The target is peptide methionine sulfoxide reductase MsrB from the Bacteroidota/Chlorobiota group.

Target sequence: MQTWNDVIRLANHGSPAPDKRVEKTDAEWRAQLTPEQYHVTREHGTERAFTGEYCEAHEAGLYACVCCGTPLYDSRTKFESGTGWPSFTQPVDESAIRYKKDTSYGMTRVEVLCNVCDAHQGHVFPDGPPPGGLRLCINSASVKLVSETQKA

Starting nanobody, numbered sequentially along the chain: EVQLVESGGGLVQPGRSLTLSCAASGFKVRYQRMGWYRQAPGKQRELVAAILLRSKTYADSVKGRFTISRDNAKNSIYLQMNSLRPEDTALYYCAKWIGSFEDYIDNEDYIYWGQGTQVTVSS

Co-folded model of the target and the binder:
Amino acid sequence: MQTWNDVIRLANHGSPAPDKRVEKTDAEWRAQLTPEQYHVTREHGTERAFTGEYCEAHEAGLYACVCCGTPLYDSRTKFESGTGWPSFTQPVDESAIRYKKDTSYGMTRVEVLCNVCDAHQGHVFPDGPPPGGLRLCINSASVKLVSETQKA
Amino acid sequence: EVQLVESGGGLVQPGRSLTLSCAASGFKVRYQRMGWYRQAPGKQRELVAAILLRSKTYADSVKGRFTISRDNAKNSIYLQMNSLRPEDTALYYCAKWIGSFEDYIDNEDYIYWGQGTQVTVSS
Repeated sequence: MQTWNDVIRLANHGSPAPDKRVEKTDAEWRAQLTPEQYHVTREHGTERAFTGEYCEAHEAGLYACVCCGTPLYDSRTKFESGTGWPSFTQPVDESAIRYKKDTSYGMTRVEVLCNVCDAHQGHVFPDGPPPGGLRLCINSASVKLVSETQKA
Repeated sequence: EVQLVESGGGLVQPGRSLTLSCAASGFKVRYQRMGWYRQAPGKQRELVAAILLRSKTYADSVKGRFTISRDNAKNSIYLQMNSLRPEDTALYYCAKWIGSFEDYIDNEDYIYWGQGTQVTVSS
């Protein structure tokens, strides 16, 4: 279970290398993604609060990177943060995402990226619920839900 | 480092059962699409079974005889093979997909493979 100290350590020293990377040209990503998905994931955009598909989603499943399909978040770690963005307490594992310091606008935040394809996901904050204290504040446009089904 | 280690292969008589195991390290099997492929001599590698979350799929040739399962505590997947036939003779590979999307399921560039374990079914 990651804590804020782990997030800072990983942001400073790097995340574990992924087993494979997915690299595509901007043209290839544009052909695959909607304009909003491209803007958020490849241009570091942020969707407006309370407008994203998964802001209030309750469906059980796995949230995968919208670009490369890498599993990133488990719905069981999703919580109501009141912020207008889907929020998670943990990634699925330490190598799923990576962290990058973001000093824009005179503030220091920690950006969350898909570790496989560098898609921008959102930001992580230390104001989440115990025991880890993390709030992974994620754009709906950066993920796609793979719903859990009761039948094959 | 991702590693997949298959075991449990061997020589068995037709009609018998065998259980294959794949121990995984470097990731959690709970979150990944995992599966089994097999390759008989002179044939293309073919999907046998896959599991993602609670969803399981099987090749038509093995439905009703084979069962894929996952043990999250042991970080392993299994293939229970019942009513084995000579045509099940093959090298069986554990597989891990990079992505969860259906578009990637047939693209071998997005599949990480184990070394394989041999299953031989003969009288």

All structures and binding effects described here are computed predictions, not laboratory measurements.

## Variant 1: positions 56 and 100

Following p.Lys56Thr + p.Ser100Val, the complex is predicted to be far more stable. In CDR3, Val100 keeps serine's backbone hydrogen bond to target Gly69 and adds nonpolar contact with target Pro71. In CDR2, Thr56 gives up only a glancing contact with target Ala152. Valine against proline plausibly explains the gain, though neither swap is tested alone. Both enter the working design.

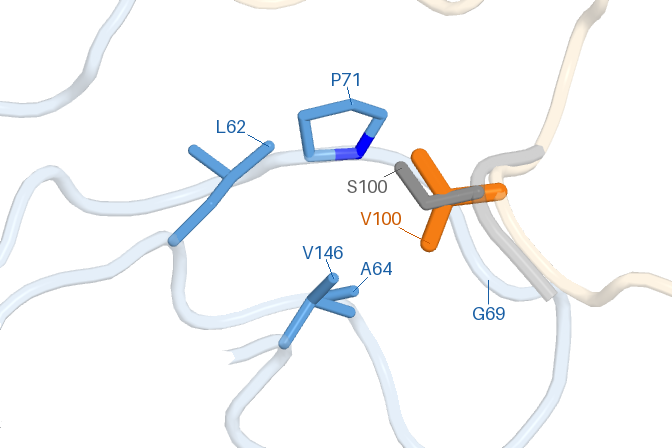
p.Ser100Val near target Gly69 and Pro71, with the old side chain gray, the new one orange and target residues blue. These views use one predicted model apiece and draw its polar contacts as dashes; only those that persist from model to model count as bonds in the text.

## Variant 2: positions 31 and 96

For p.Tyr31Leu + p.Lys96His, the prediction is a probable impairment. Leu31 in CDR1 still meets target Leu62 and Val92 but loses tyrosine's hydrogen bond to target Asp74. His96 drops lysine's salt bridge to target Asp19. These losses apparently outweigh the gains, which include a bridge from binder Arg30 to target Asp74, and neither swap is kept.

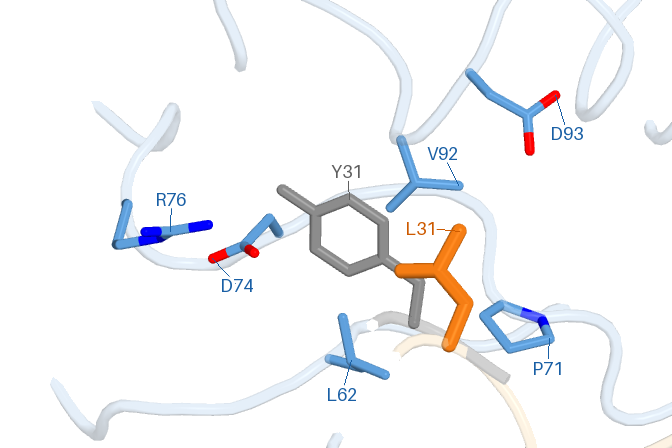
p.Tyr31Leu among target Leu62, Asp74 and Val92.

## Variant 3: positions 32 and 105

The computed call on p.Gln32Tyr + p.Ile105Ser is strongly unfavorable, and the pair is dropped. The nanobody can no longer be placed reliably on the target. The old contacts do not explain this: Gln32 only grazes target Pro71, and Ile105 has no consistent partner.

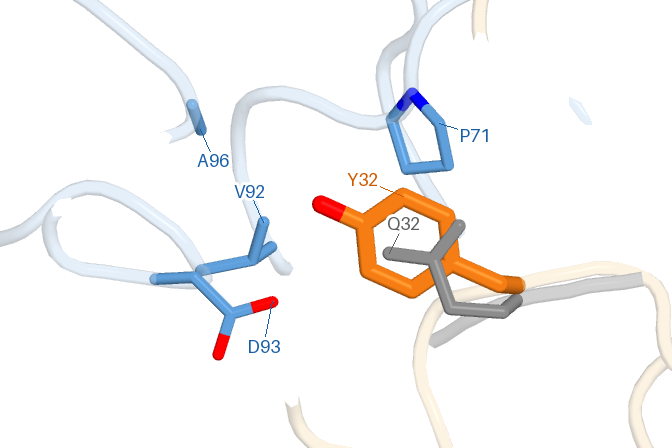
p.Gln32Tyr laid onto the earlier pose, near target Pro71 and Val92.

## Variant 4: position 98

The predicted affinity with p.Ile98Val falls far below that of the working design, so isoleucine stays. Ile98 rests against target Lys20, a contact that valine, one carbon smaller, loses. The pose shifts, breaking binder Lys96's salt bridge to target Asp19 and binder Ile111's backbone hydrogen bond to target Lys20. Side-chain reach seems to matter here.

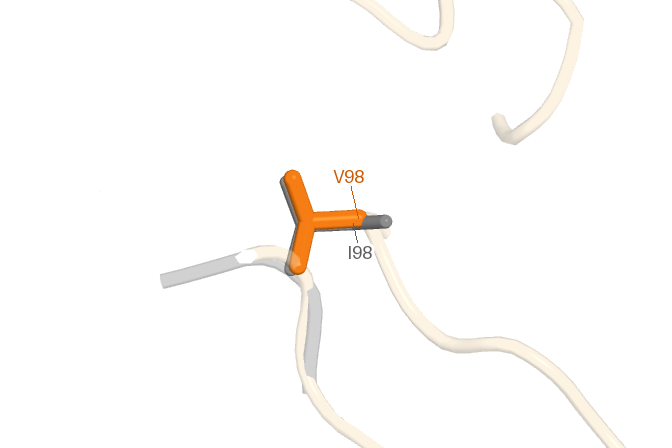
p.Ile98Val, with the old binder laid onto the new pose.

## Variant 5: positions 30 and 98

After p.Arg30Pro + p.Ile98Thr, the modelled complex is less stable, and both swaps are discarded. Pro30 removes a positive charge near target Arg76 but makes no lasting contact. Thr98 merely brushes target Lys20, Thr70 and Pro71, consistent with position 98 needing a longer nonpolar side chain.

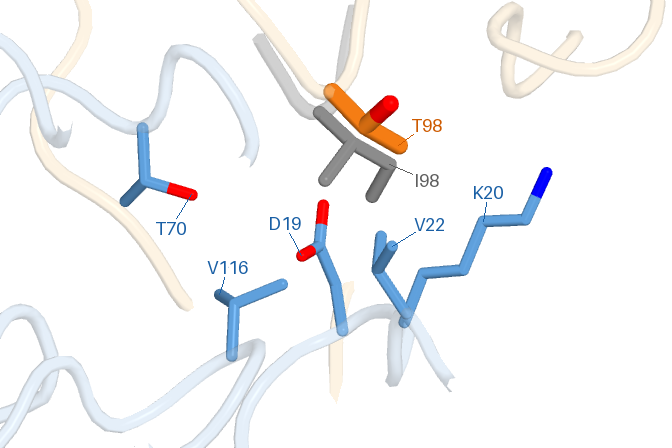
p.Ile98Thr near target Lys20 and Thr70.

## Variant 6: positions 31 and 111

With p.Tyr31Met + p.Ile111Trp, a large impairment is expected, and no dependable pose emerges. Methionine lacks the ring and hydroxyl that tyrosine offers target Leu62, Asp74 and Val92. Bulky tryptophan might also disturb position 111's backbone hydrogen bond to target Lys20. Neither is retained.

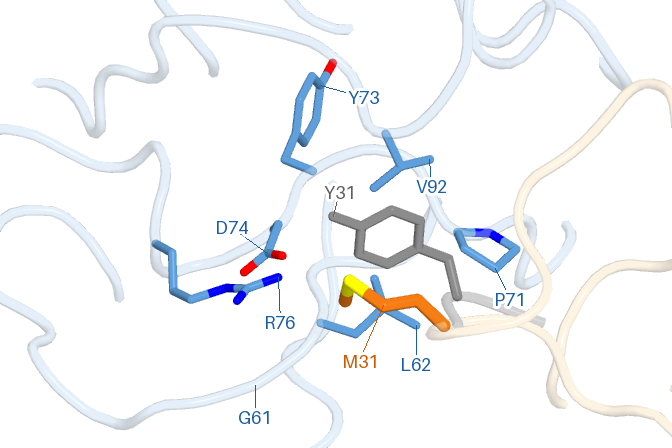
p.Tyr31Met laid onto the earlier pose, beside target Leu62, Asp74 and Val92.

## Variant 7: positions 31 and 104

Evaluated for binding, p.Tyr31Phe + p.Tyr104Trp is predicted to be strongly unfavorable and is set aside. Both swaps remove a hydroxyl, threatening the hydrogen bonds from Tyr31 to target Asp74 and from Tyr104 to the backbone of target Cys68. The new pose is too uncertain to confirm either explanation.

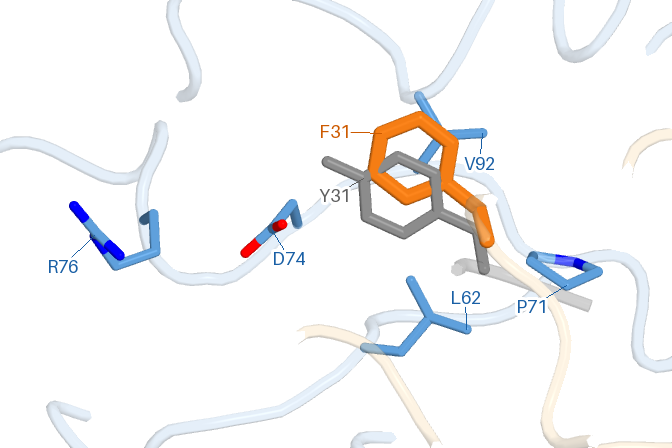
p.Tyr31Phe near target Leu62, Asp74 and Val92.

## Variant 8: positions 30 and 101

The modelled affinity of p.Arg30Pro + p.Phe101Ser trails far behind the working design, which stands. Phe101 lies against target Val66, Cys68 and Gly69, whereas the small, polar serine only skims the glycine. Lost nonpolar surface is a likely cause, although Pro30, again without a partner, may contribute.

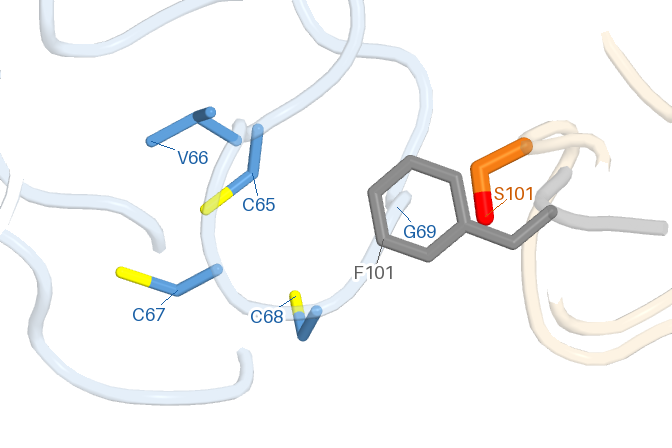
p.Phe101Ser beside target Val66, Cys68 and Gly69.

## Variant 9: position 31

Following p.Tyr31Asp, the complex is predicted to be far less stable, with no trustworthy pose. This single swap isolates position 31. Aspartate would put a negative charge beside target Asp74 and remove the ring that covers target Leu62 and Val92, both probably costly. Tyrosine stays.

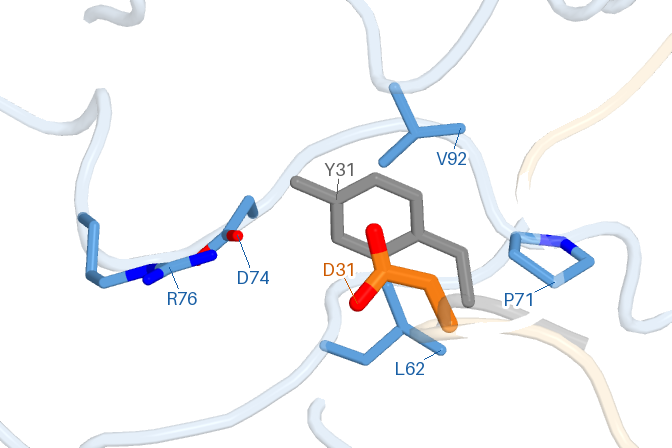
p.Tyr31Asp laid onto the earlier pose, among target Leu62, Asp74 and Val92.

## Variant 10: positions 54 and 98

For p.Arg54Leu + p.Ile98Leu, the prediction is a probable improvement. Arg54 hardly engages target Glu148, while Leu54 settles against it and forms a backbone-to-backbone hydrogen bond. Leu98 preserves the contact with target Lys20. Binder Arg33 and Leu52 now reach target Ala152, and binder Leu53 meets target Leu62. A better-seated CDR2 may be responsible, but the two swaps cannot be separated. Both join the working design.

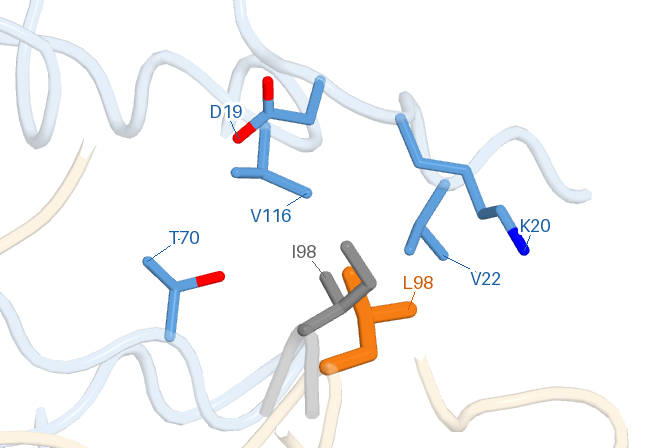
p.Ile98Leu near target Lys20 and Val116.

## Variant 11: positions 53 and 55

The computed verdict on p.Leu53Arg + p.Ser55Arg is strongly unfavorable, so neither advances. Arg53 forms salt bridges with target Asp74 and Glu148, but gives up leucine's contact with target Leu62 and approaches the positive target Arg76. Arg55 bonds to the target backbone at Ser147 instead of Thr149 and Gln150. Binder Tyr31 also loses its hydrogen bond to target Asp74, suggesting that new salt bridges can cost more than they supply.

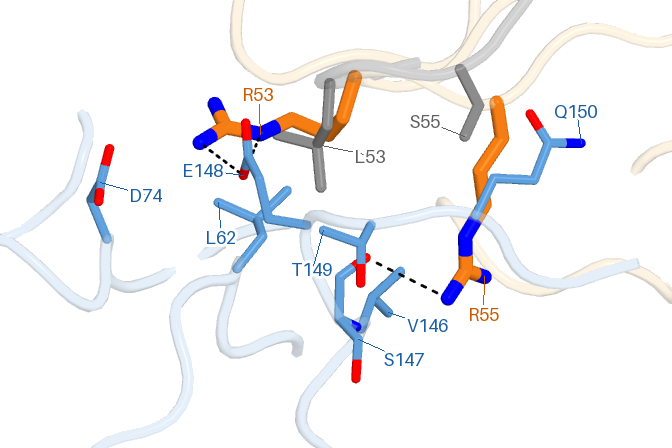
p.Leu53Arg + p.Ser55Arg near target Asp74, Ser147, Glu148 and Gln150.

## Variant 12: positions 101 and 104

The expected affinity with p.Phe101Leu + p.Tyr104Phe roughly equals that of the working design, which remains unchanged. Leu101 keeps phenylalanine's contacts with target Ala64, Val66, Gly69 and Lys144. Phe104 loses the hydrogen bond to target Cys68 but still lies against it. Neither the ring at 101 nor the hydroxyl at 104 appears essential.

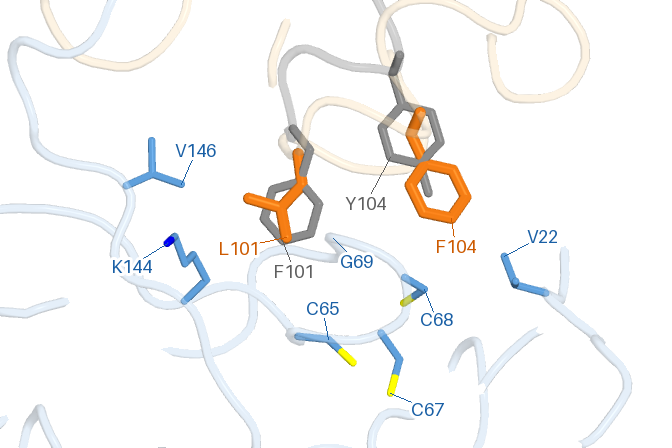
p.Phe101Leu + p.Tyr104Phe near target Cys68, Gly69 and Lys144.

## Variant 13: positions 31 and 33

After p.Tyr31Lys + p.Arg33Tyr, the computed complex is far less stable, its geometry is unresolved, and the pair is rejected. Lysine could in principle pair with target Asp74, but is probably a poor substitute for a ring against target Leu62 and Val92. Replacing Arg33 also risks its contact with target Ala152.

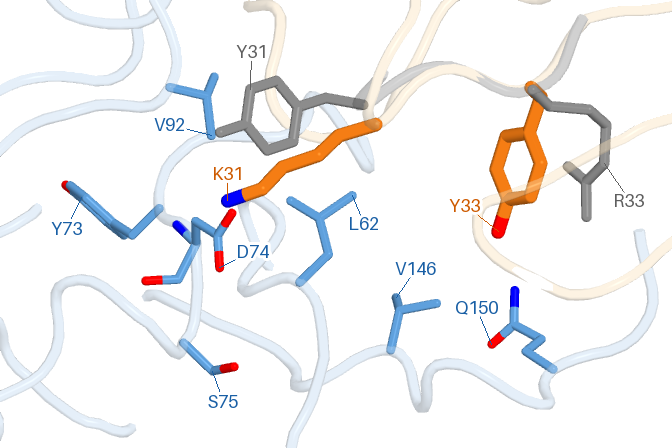
p.Tyr31Lys + p.Arg33Tyr laid onto the earlier pose, near target Leu62, Asp74 and Gln150.

## Variant 14: position 54

With p.Leu54Trp, a large impairment is predicted, so leucine remains. Tryptophan touches target Glu148 and Gln150 but loses the backbone hydrogen bond to the glutamate. Binder Arg33 and Leu52 release target Ala152, and binder Leu53 leaves target Leu62. The large ring seems to unseat its neighbors.

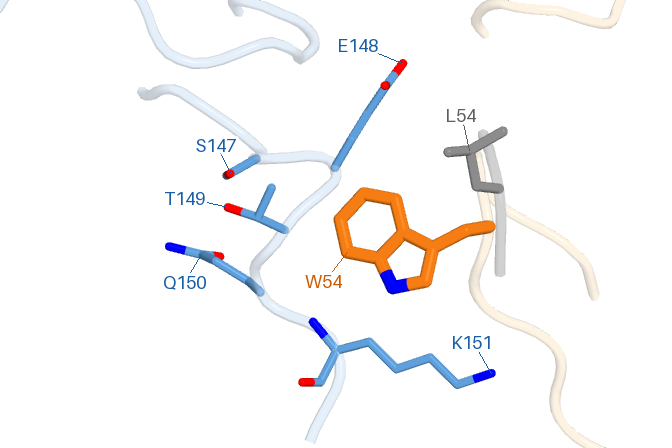
p.Leu54Trp beside target Glu148 and Gln150.

## Variant 15: positions 32 and 105

Assessed for binding, p.Gln32Val + p.Ile105Tyr receives an unfavorable prediction and is not kept. Gln32 by now rests against target Pro71, which the shorter valine scarcely reaches. Tyr105 makes fuller contact with target Ala152, but binder Thr57 loses its hydrogen bond to that residue's backbone. Either loss could outweigh the added contact.

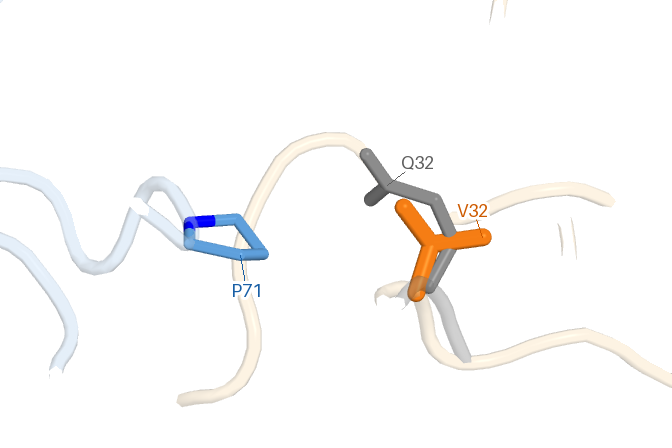
p.Gln32Val beside target Pro71.

## Variant 16: position 99

The predicted affinity conferred by p.Gly99Ser exceeds that of the working design, and the swap is carried forward. Glycine only brushes target Cys68 and Gly69, while serine hydrogen-bonds to the cysteine's backbone and fits against the target glycine. Binder Tyr104 loses its own bond to that backbone, but binder Leu98 and Tyr110 gain contacts with target Val116 and Val22, respectively. A small polar side chain appears to anchor CDR3 better.

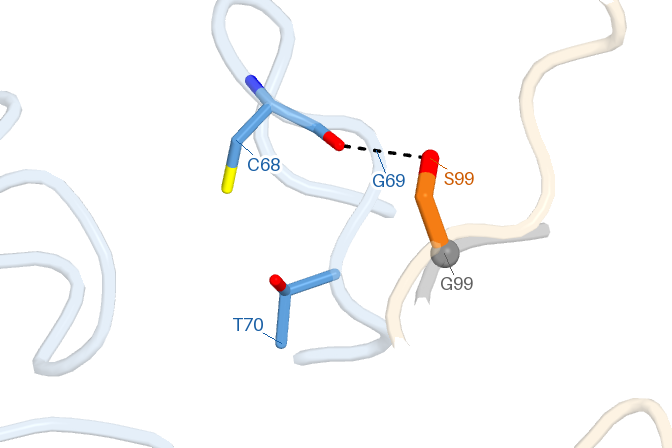
p.Gly99Ser beside target Cys68, Gly69 and Thr70.

## Variant 17: positions 31 and 53

Following p.Tyr31Lys + p.Leu53Arg, the complex is expected to be far less stable, and no credible pose is found. Both original residues cover target Leu62. Placing positive charges on that nonpolar patch, near target Arg76, is a plausible cause. Neither swap is adopted.

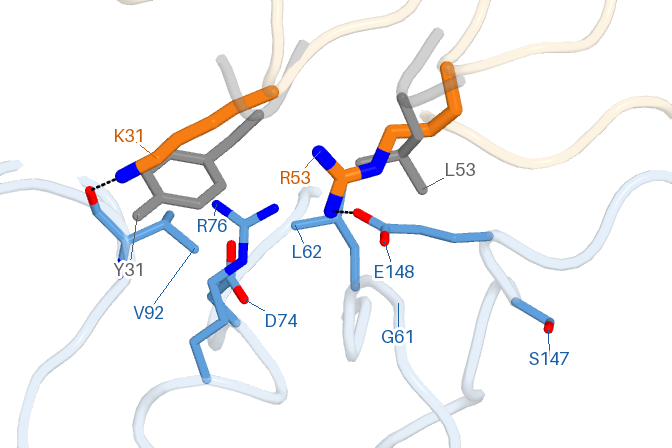
p.Tyr31Lys + p.Leu53Arg near target Leu62, Asp74, Arg76 and Glu148.

## The resulting design

Variant 16 ranks best overall and is predicted to bind far better than the start. It carries p.Arg54Leu + p.Lys56Thr + p.Ile98Leu + p.Gly99Ser + p.Ser100Val.

Final sequence: EVQLVESGGGLVQPGRSLTLSCAASGFKVRYQRMGWYRQAPGKQRELVAAILLLSTTYADSVKGRFTISRDNAKNSIYLQMNSLRPEDTALYYCAKWLSVFEDYIDNEDYIYWGQGTQVTVSS

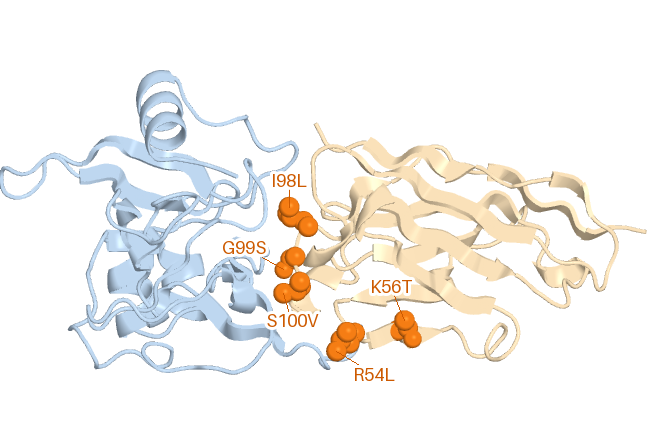
The whole final complex, with the target pale blue, the binder pale orange and side chains that differ from the start as orange spheres.

In CDR1, the predictions favor Tyr31, which covers target Leu62 and Val92 while hydrogen-bonding to target Asp74. Every variant replacing it fares worse, although only aspartate is tested alone. In CDR2, they favor leucines at 53 and 54 against target Glu148, with small, polar Ser55 and Thr57 bonding to the backbone of the target's C-terminal tail.

In CDR3, they favor a nonpolar side chain of leucine or isoleucine size at 98, serine at 99 for the backbone of target Cys68, and valine at 100 against target Pro71. Position 101 appears to need a sizeable hydrophobic residue, such as phenylalanine or leucine, over target Val66 and Gly69.

The predictions argue against charges at binder positions 31 and 53, tryptophan at 54, and short side chains at 98 or 101. They also caution against any swap that gains a contact by disrupting those of its neighbors.